Editing a minibinder against a microsporidian Brix domain protein

The target is a Brix domain-containing protein from Microsporidia, or possibly one domain of it: MTSVILSTRGASVKIRHLMKDISRLVKVEEEQKWDMGKNYGELRSLMTINECDSMLFFRSTKRSDDLWMGILDGVSVLFRMHNMSTMRDCNFPVNSFKDCGYVLMFSKEFEDIEHLKYAKDVIEHIFRSNETKDKALCFFYLDGVIWVRCYKIGKKLEEIGPRLVLEVLKVLEKCFEGKALYKAEKENLFARKDSN

The starting design is a minibinder of 89 residues: RRELRRAGEALAGIVITPNKLIVKLAILMYKEFEKELKKFLKEDFDPDDEDDVEFVKEAKRLMKKAKKNIEDAIEKYFDDDDLYDEFFR

Backbone model:
Amino acid sequence: MTSVILSTRGASVKIRHLMKDISRLVKVEEEQKWDMGKNYGELRSLMTINECDSMLFFRSTKRSDDLWMGILDGVSVLFRMHNMSTMRDCNFPVNSFKDCGYVLMFSKEFEDIEHLKYAKDVIEHIFRSNETKDKALCFFYLDGVIWVRCYKIGKKLEEIGPRLVLEVLKVLEKCFEGKALYKAEKENLFARKDSN
Amino acid sequence: RRELRRAGEALAGIVITPNKLIVKLAILMYKEFEKELKKFLKEDFDPDDEDDVEFVKEAKRLMKKAKKNIEDAIEKYFDDDDLYDEFFR
């Protein structure tokens, strides 16, 4: 099944490049740029219209870069993105995932911490892939945030994909609606030095 | 030191599933961490600095935990003698 991917109008070049990197990992239908202030029910409609069961919504502003991952018949999770490095920024081969899949790796906290269980659920749903012999997409919970790393596994470990840090800000019981099952109380110091 | 501590925590936190690729990932991360810790001990470690002493103690604990997780996974999920021999040598 395919995910809808879109961003707010005016998203940075880095966000657009990251979206391209993610489109190499996930089957997506790209939608028109989103104007802030629109009703989030329209996001659910976009999934139905495109026959997609999930969404990657890059809600980027001058103050912060946020990413919503939502499952149409499930929960939605709001992440703050930090320390983004695209495949291009790191001189990694941009076609490393072409013709093959990856396994997902999650650190132990994704089994123990409730909001991370929800984060794992949406990530596994959206980043579902075929079996592979040598590639992994890894999610490490360190210093209160999720470190995303991609590797080719051979005789040595080679880093090959985008880098990203994700901070869980909110979990909603439904896709872009319903009560919050989790809300972060304050920003992690690691995650945003300028805003404290 | 902070980057090395973070690497050790990542290594110790890997949940090794019945997937040979995840086991290989853990083994390679273990070997890289071991290499970096030996380098720290040789080049940067001050035995009179209590912070360095506590750091090395914690790093060794994380390595021991990761090694046990890898050993347990190899024995539990796999009959691949080459993988077992490579790690335990």
């Amino acid at each position: 099944m395919t995910s809808v991917i879109l961003s707010t109008r005016g998203a940075s070049v880095k966000i657009r490049h990251l979206m391209k990197d993610i489109s190499r990992l996930v089957k997506v239908e790209e939608e028109q740029k989103w104007d802030m202030g629109k009703n989030y029910g329209e996001l659910r409609s976009l999934m139905t219209i495109n026959e997609c069961d999930s969404m990657l919504f890059f809600r980027s502003t001058k103050r912060s870069d946020d990413l919503w991952m939502g499952i149409l018949d499930g929960v939605s999770v709001l992440f703050r993105m930090h320390n983004m490095s695209t495949m291009r920024d790191c001189n990694f081969p941009v076609n490393s995932f072409k013709d093959c899949g990856y396994v997902l790796m999650f650190s132990k906290e994704f089994e123990d911490i409730e909001h991370l269980k929800y984060a794992k659920d949406v990530i596994e749903h959206i980043f579902r892939s075929n079996e592979t012999k040598d590639k992994a997409l890894c999610f490490f919970y360190l210093d209160g945030v999720i470190w995303v790393r991609c590797y080719k596994i051979g005789k040595k470990l080679e880093e090959i994909g985008p880098r990203l840090v994700l901070e869980v800000l909110k979990v909603l019981e439904k896709c872009f609606e319903g009560k919050a099952l989790y809300k972060a109380e304050k920003e992690n110091l690691f995650a945003r030095k300028d805003s404290n | 030191r902070r980057e090395l501590r973070r690497a050790g925590e990542a290594l110790a936190g890997i949940v090794i599933t019945p997937n040979k690729l995840i086991v290989k990932l853990a083994i390679l991360m273990y070997k890289e961490f071991e290499k970096e810790l030996k380098k720290f001990l040789k080049e940067d470690f001050d035995p009179d600095d209590e912070d360095d002493v506590e750091f090395v103690k914690e790093a060794k604990r994380l390595m021991k935990k990761a090694k046990k997780n890898i050993e347990d996974a190899i024995e539990k999920y796999f009959d691949d003698d080459d993988l077992y021999d490579e790690f335990f040598r």

Every structure and binding outcome here comes from prediction, and none from experiment.

The site centres on the target's strands, which present the hydrophobic side chains of V103, M105, F140, L142, W147, I153 and L157. Charged target residues, including K108, E111, D143 and K156, border them. Every target residue named here is numbered above 100, and all lower numbers belong to the binder.

In the starting design, the binder's first helix lays R6 against L142 and W147, and A10 against F140 and L142. Its G13 forms a backbone hydrogen bond with K108, and the following loop brings I14 and V15 to the surface. The second helix presents L21, I22, L25, L28 and M29 to the target, while the third lies mostly clear of the site.

The first variant, R6→L, is worth a look because it is predicted to impair binding. Leucine keeps the arginine's contacts with the target's L142 and W147 but cannot form its salt bridge to D143. Nearby contacts shift too: the binder's R2 reaches W147, E3 pairs with R149, and E9 moves from D143 to L142, which A10 no longer touches. The gains apparently do not repay the losses, and R6 stays.

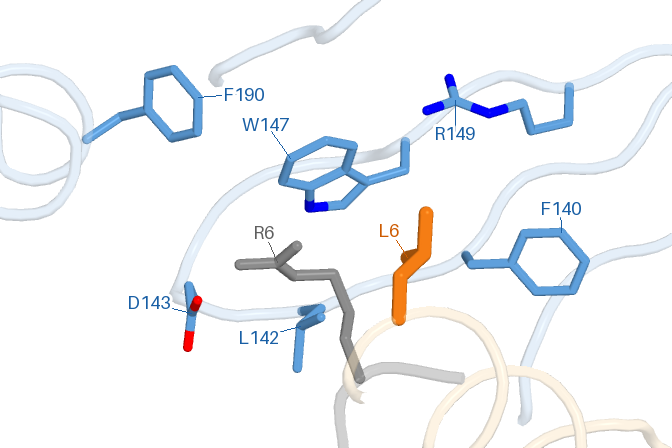
R6→L beside target residues L142, D143, W147 and R149, with the old side chain in gray, the new one in orange and the target's residues in blue. In every panel, a dashed line is a polar contact in that particular model; some don't hold up in repeat predictions, and the text doesn't count them.

When E9→L, V15→T, I22→Y and L28→R are introduced into the starting design, predicted binding is greatly weakened. No reliable bound arrangement emerges, so only the old contacts offer clues. Tyrosine may be too bulky where I22 meets the target's V103 and M105, and arginine at 28 would bring a positive charge next to K156. The blame cannot be assigned to any one edit, and all four are dropped.

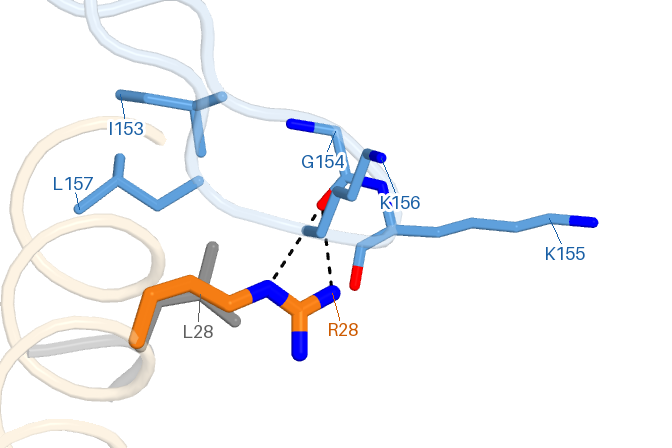
L28→R beside the target stretch from I153 to L157.

Where L62→Y is made, the binder's computed affinity is preserved. Neither side chain makes lasting contact with the target from this spot in the third helix. The binder's K65 no longer sits near the like-charged K108 of the target, but that brings no evident benefit. The starting design remains the best design so far.

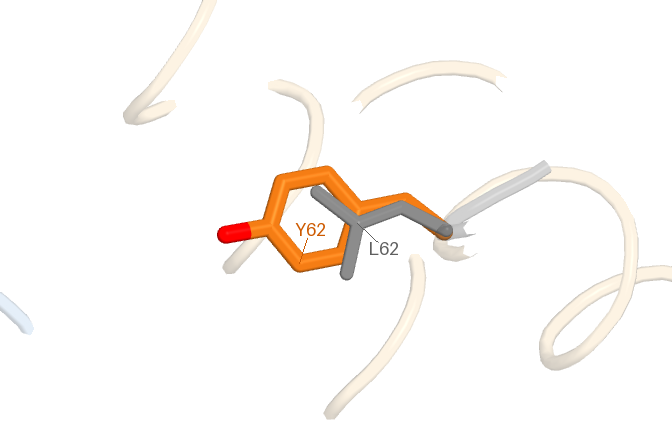
L62→Y, with no target residue near enough to draw.

R89→N, at the binder's C-terminus, does not move predicted binding. Neither arginine nor asparagine holds a contact with the target, which probably explains why the charge can go without cost. The edit is not kept.

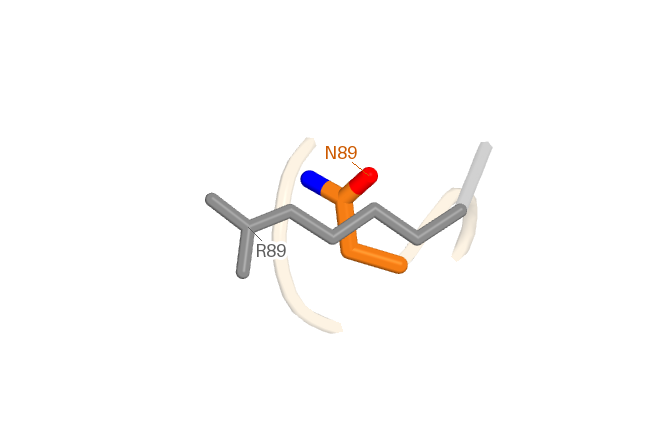
R89→N, with no target residue in close range.

When E9→L is introduced alone, modelled binding is left essentially unchanged. The glutamate in the first helix lies near the target's D143, another negative charge, whereas leucine only grazes L142. Removing a repulsion sounds useful, but this one may be too weak or too exposed to water to matter. The result also suggests that E9→L was not by itself responsible for the earlier four-edit loss. E9 stays.

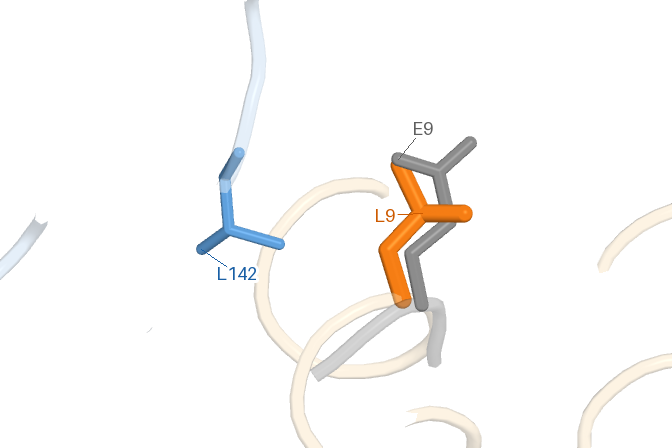
E9→L next to the target's L142.

Where G13→Q, L21→A, L25→S and L28→Q are made together, predicted affinity falls steeply, and the binder cannot be placed with confidence. The three leucines form a stripe along the second helix that covers target residues including V103, M105, I153 and L157. Small or polar replacements would give up much of that hydrophobic cover. Glutamine might also crowd the backbone bond between G13 and K108, though the effects cannot be separated. None of the edits is carried forward.

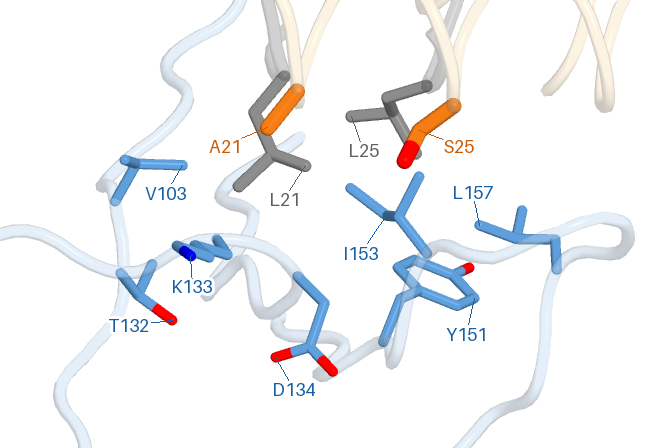
L21→A and L25→S, overlaid on the earlier design's pose, near target residues V103, K133, D134, I153 and L157.

The set R6→E, A10→G, K24→A and L28→Q deserves a look because it severely impairs computed binding. There is no trustworthy complex to inspect. Glutamate at 6 would face the target's D143 with a like charge, and glycine would remove the methyl group that meets F140 and L142 while loosening the helix. K24 only brushes I153, but glutamine at 28 would make the contact with K156 and L157 more polar. Several of these effects may add up, and the starting design stands.

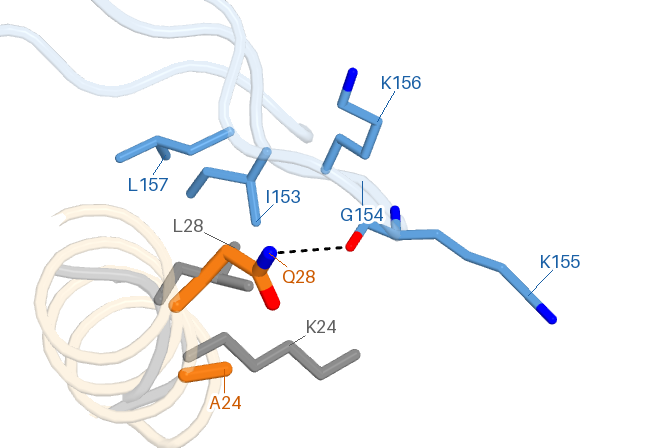
L28→Q and K24→A facing target residues I153 to L157.

When R2→D, I14→M, K24→R and L28→V are introduced, predicted binding is improved. Methionine keeps the loop's contact with the target's M105, and valine still rests on K156 and L157. R24 now lies against I153, which the lysine hardly reached, while position 2 has no lasting contact before or after. Two hydrogen bonds also appear, one between the backbones of V15 and the target's F106, and one from E32 to the backbone of the target's L157.

Conservative swaps at the interface may let the binder settle more closely, although no single edit can take the credit. All four are carried forward in the new best design so far.

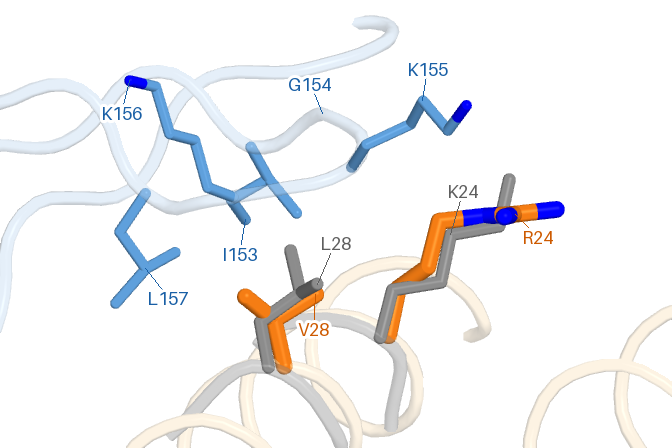
L28→V and K24→R alongside target residues I153, K156 and L157.

Where L21→Q, V28→L, M63→L and D79→G are made in that design, expected affinity holds level. Q21 keeps the contact with the target's V103 and exchanges the leucine's other contacts for T132 and a hydrogen bond to the backbone of K133. Leucine at 28 adds I153, but L25 and E32 both lose their hold on L157. Positions 63 and 79 stay out of the interface. Gains and losses plausibly cancel, and the edits are set aside.

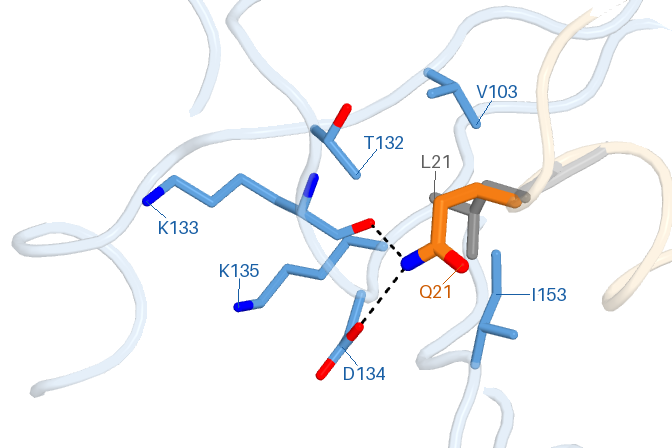
L21→Q among target residues V103, T132, K133, D134 and I153.

A10→L merits attention because it sharply impairs predicted binding. Alanine tucks against the target's F140 and L142, whereas the leucine variant finds no dependable placement. A hydrophobic patch might seem to invite a larger side chain, but the first helix probably lies too close to leave room. A10 is retained.

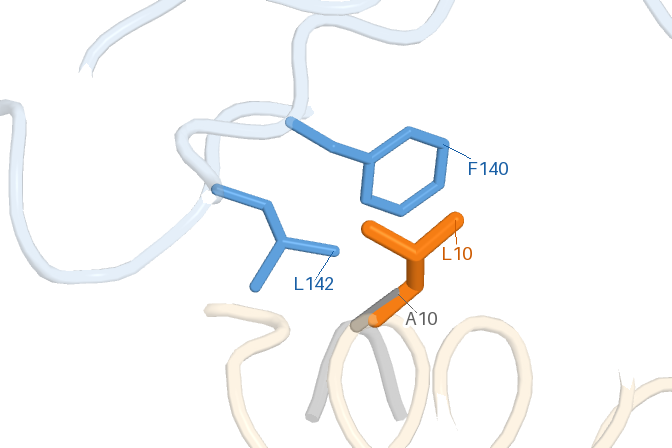
A10→L against the target's F140 and L142.

When R5→N is introduced, modelled binding is greatly weakened. In the best design so far, R5 reaches from the first helix to form a salt bridge with the target's D143. The shorter, neutral asparagine keeps no regular contact with the target. Together with R6→L, this suggests that D143 needs a positive partner on this helix, and R5 stays.

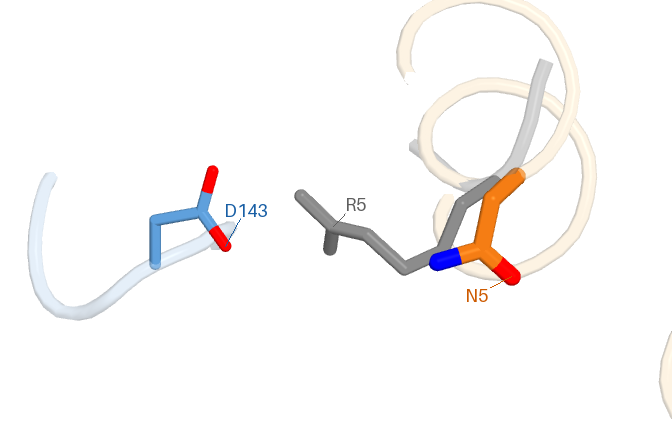
R5→N near the target's D143.

Where V15→N is made, the binder's predicted affinity climbs. This loop position keeps its backbone hydrogen bond to the target's F106 and its contact with K108, but no longer touches E111. Farther away, the binder's E32 comes to rest against L157. The contacts do not fully explain the gain, though asparagine may suit the charged surroundings or the loop's shape better than a branched hydrophobic residue. The edit joins the best design so far.

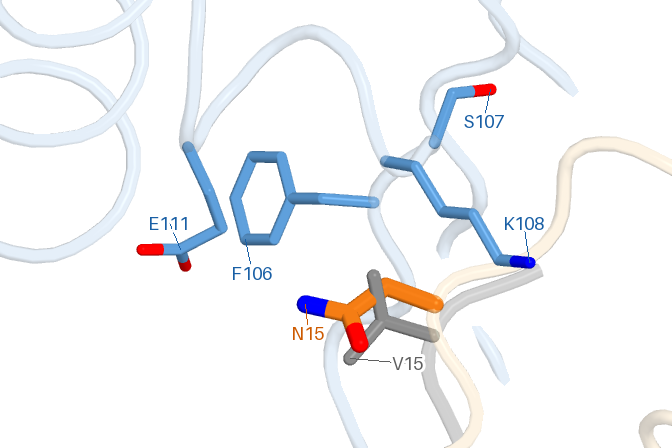
V15→N beside target residues F106, S107, K108 and E111.

The combination of N15→R, L25→K, E32→G and N69→Q is instructive because it badly impairs computed binding, leaving no convincing bound structure. Lysine at 25 would push a charge into the hydrophobic patch formed by the target's M105, I153 and L157. Arginine at 15 would sit by the positive K108, and glycine would erase the E32 side chain that bonds to L157. N69 only skims K108. The buried lysine is a likely culprit but is not tested alone, and the whole set is discarded.

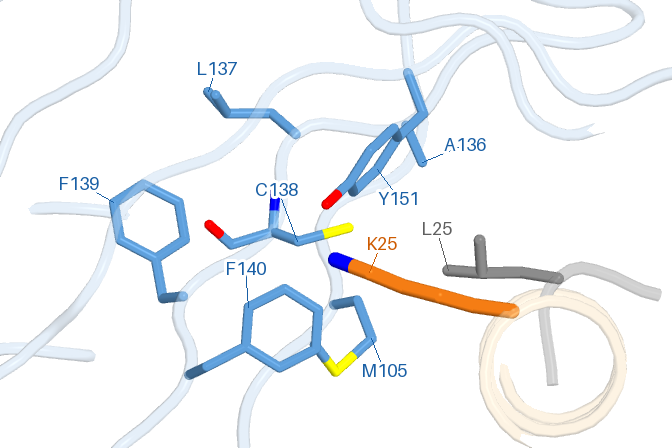
L25→K, overlaid on the earlier design's pose, near target residues M105, A136, C138, F140 and Y151.

When E32→Q is introduced into the best design so far, predicted binding stays about the same. Glutamine keeps the hydrogen bond from the second helix to the backbone of the target's L157, although it no longer leans on that residue. The negative charge therefore seems dispensable here. With nothing gained, E32 remains.

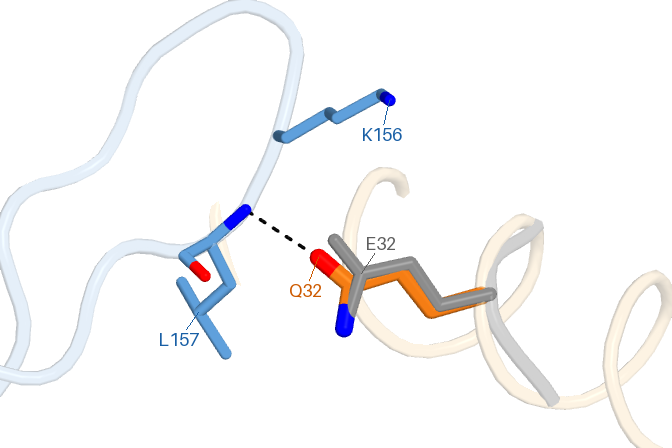
E32→Q next to the target's K156 and L157.

Where F45→M is made, computed affinity is maintained. The position lies in a binder loop that makes no persistent target contact with either residue, so the swap probably has little bearing on the interface. It is not adopted.

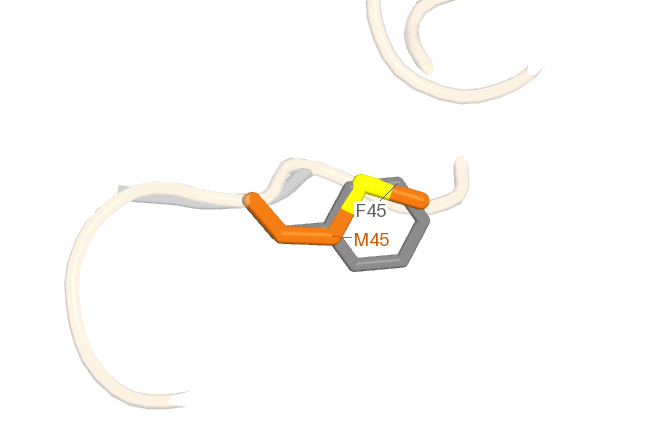
F45→M, with no target residue close enough to show.

A10→Y is worth examining because it is predicted to impair binding severely. Tyrosine keeps the contacts with the target's F140 and L142 and adds W147. The binder's R6 and E9 also gain L142, and E9 leaves the vicinity of D143, but I22 loses M105 in the hydrophobic centre of the site. As with leucine, the likely trouble is bulk, which may lever the binder out of position even as it creates local contacts. The edit is dropped.

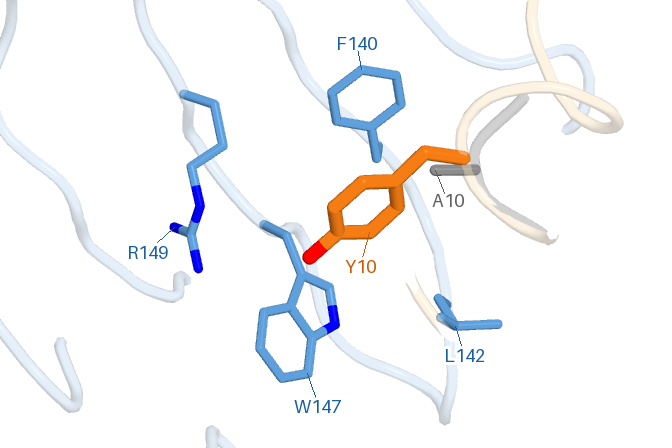
A10→Y among target residues F140, L142, W147 and R149.

The best design overall carries R2→D, I14→M, V15→N, K24→R and L28→V, and is predicted to bind better than the start: RDELRRAGEALAGMNITPNKLIVRLAIVMYKEFEKELKKFLKEDFDPDDEDDVEFVKEAKRLMKKAKKNIEDAIEKYFDDDDLYDEFFR

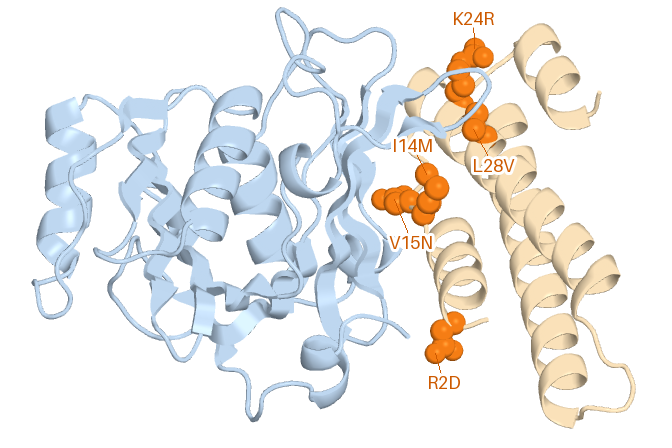
The whole final complex, with the target in pale blue, the binder in pale orange and the side chains that differ from the start as orange spheres.

Against this target, the predictions favor a hydrophobic binder face built from M14, L21, I22, L25, V28 and M29, covering the target's V103, M105, F140, I153 and L157. Position 28 accepts valine or leucine, and position 21 tolerates a hydrogen-bonding glutamine, at least alongside other edits. On the first helix, they favor a small alanine at 10 against F140 and L142, with arginines at 5 and 6 to pair with D143 and cover W147. Around this core, the favored design has backbone hydrogen bonds from G13 and N15 to the target's K108 and F106, with asparagine preferred to valine at 15. It also has arginine at 24 against I153, and glutamate at 32 bonding to the backbone of L157, a job glutamine can do too.

The predictions argue against adding bulk at position 10 or removing the positive partner of D143. Less directly, since the evidence comes from combined edits, they also argue against a polar or charged residue at 25 or 28. Single edits away from the interface bring no predicted gain, and extra contacts are no sure benefit when they disturb the existing fit.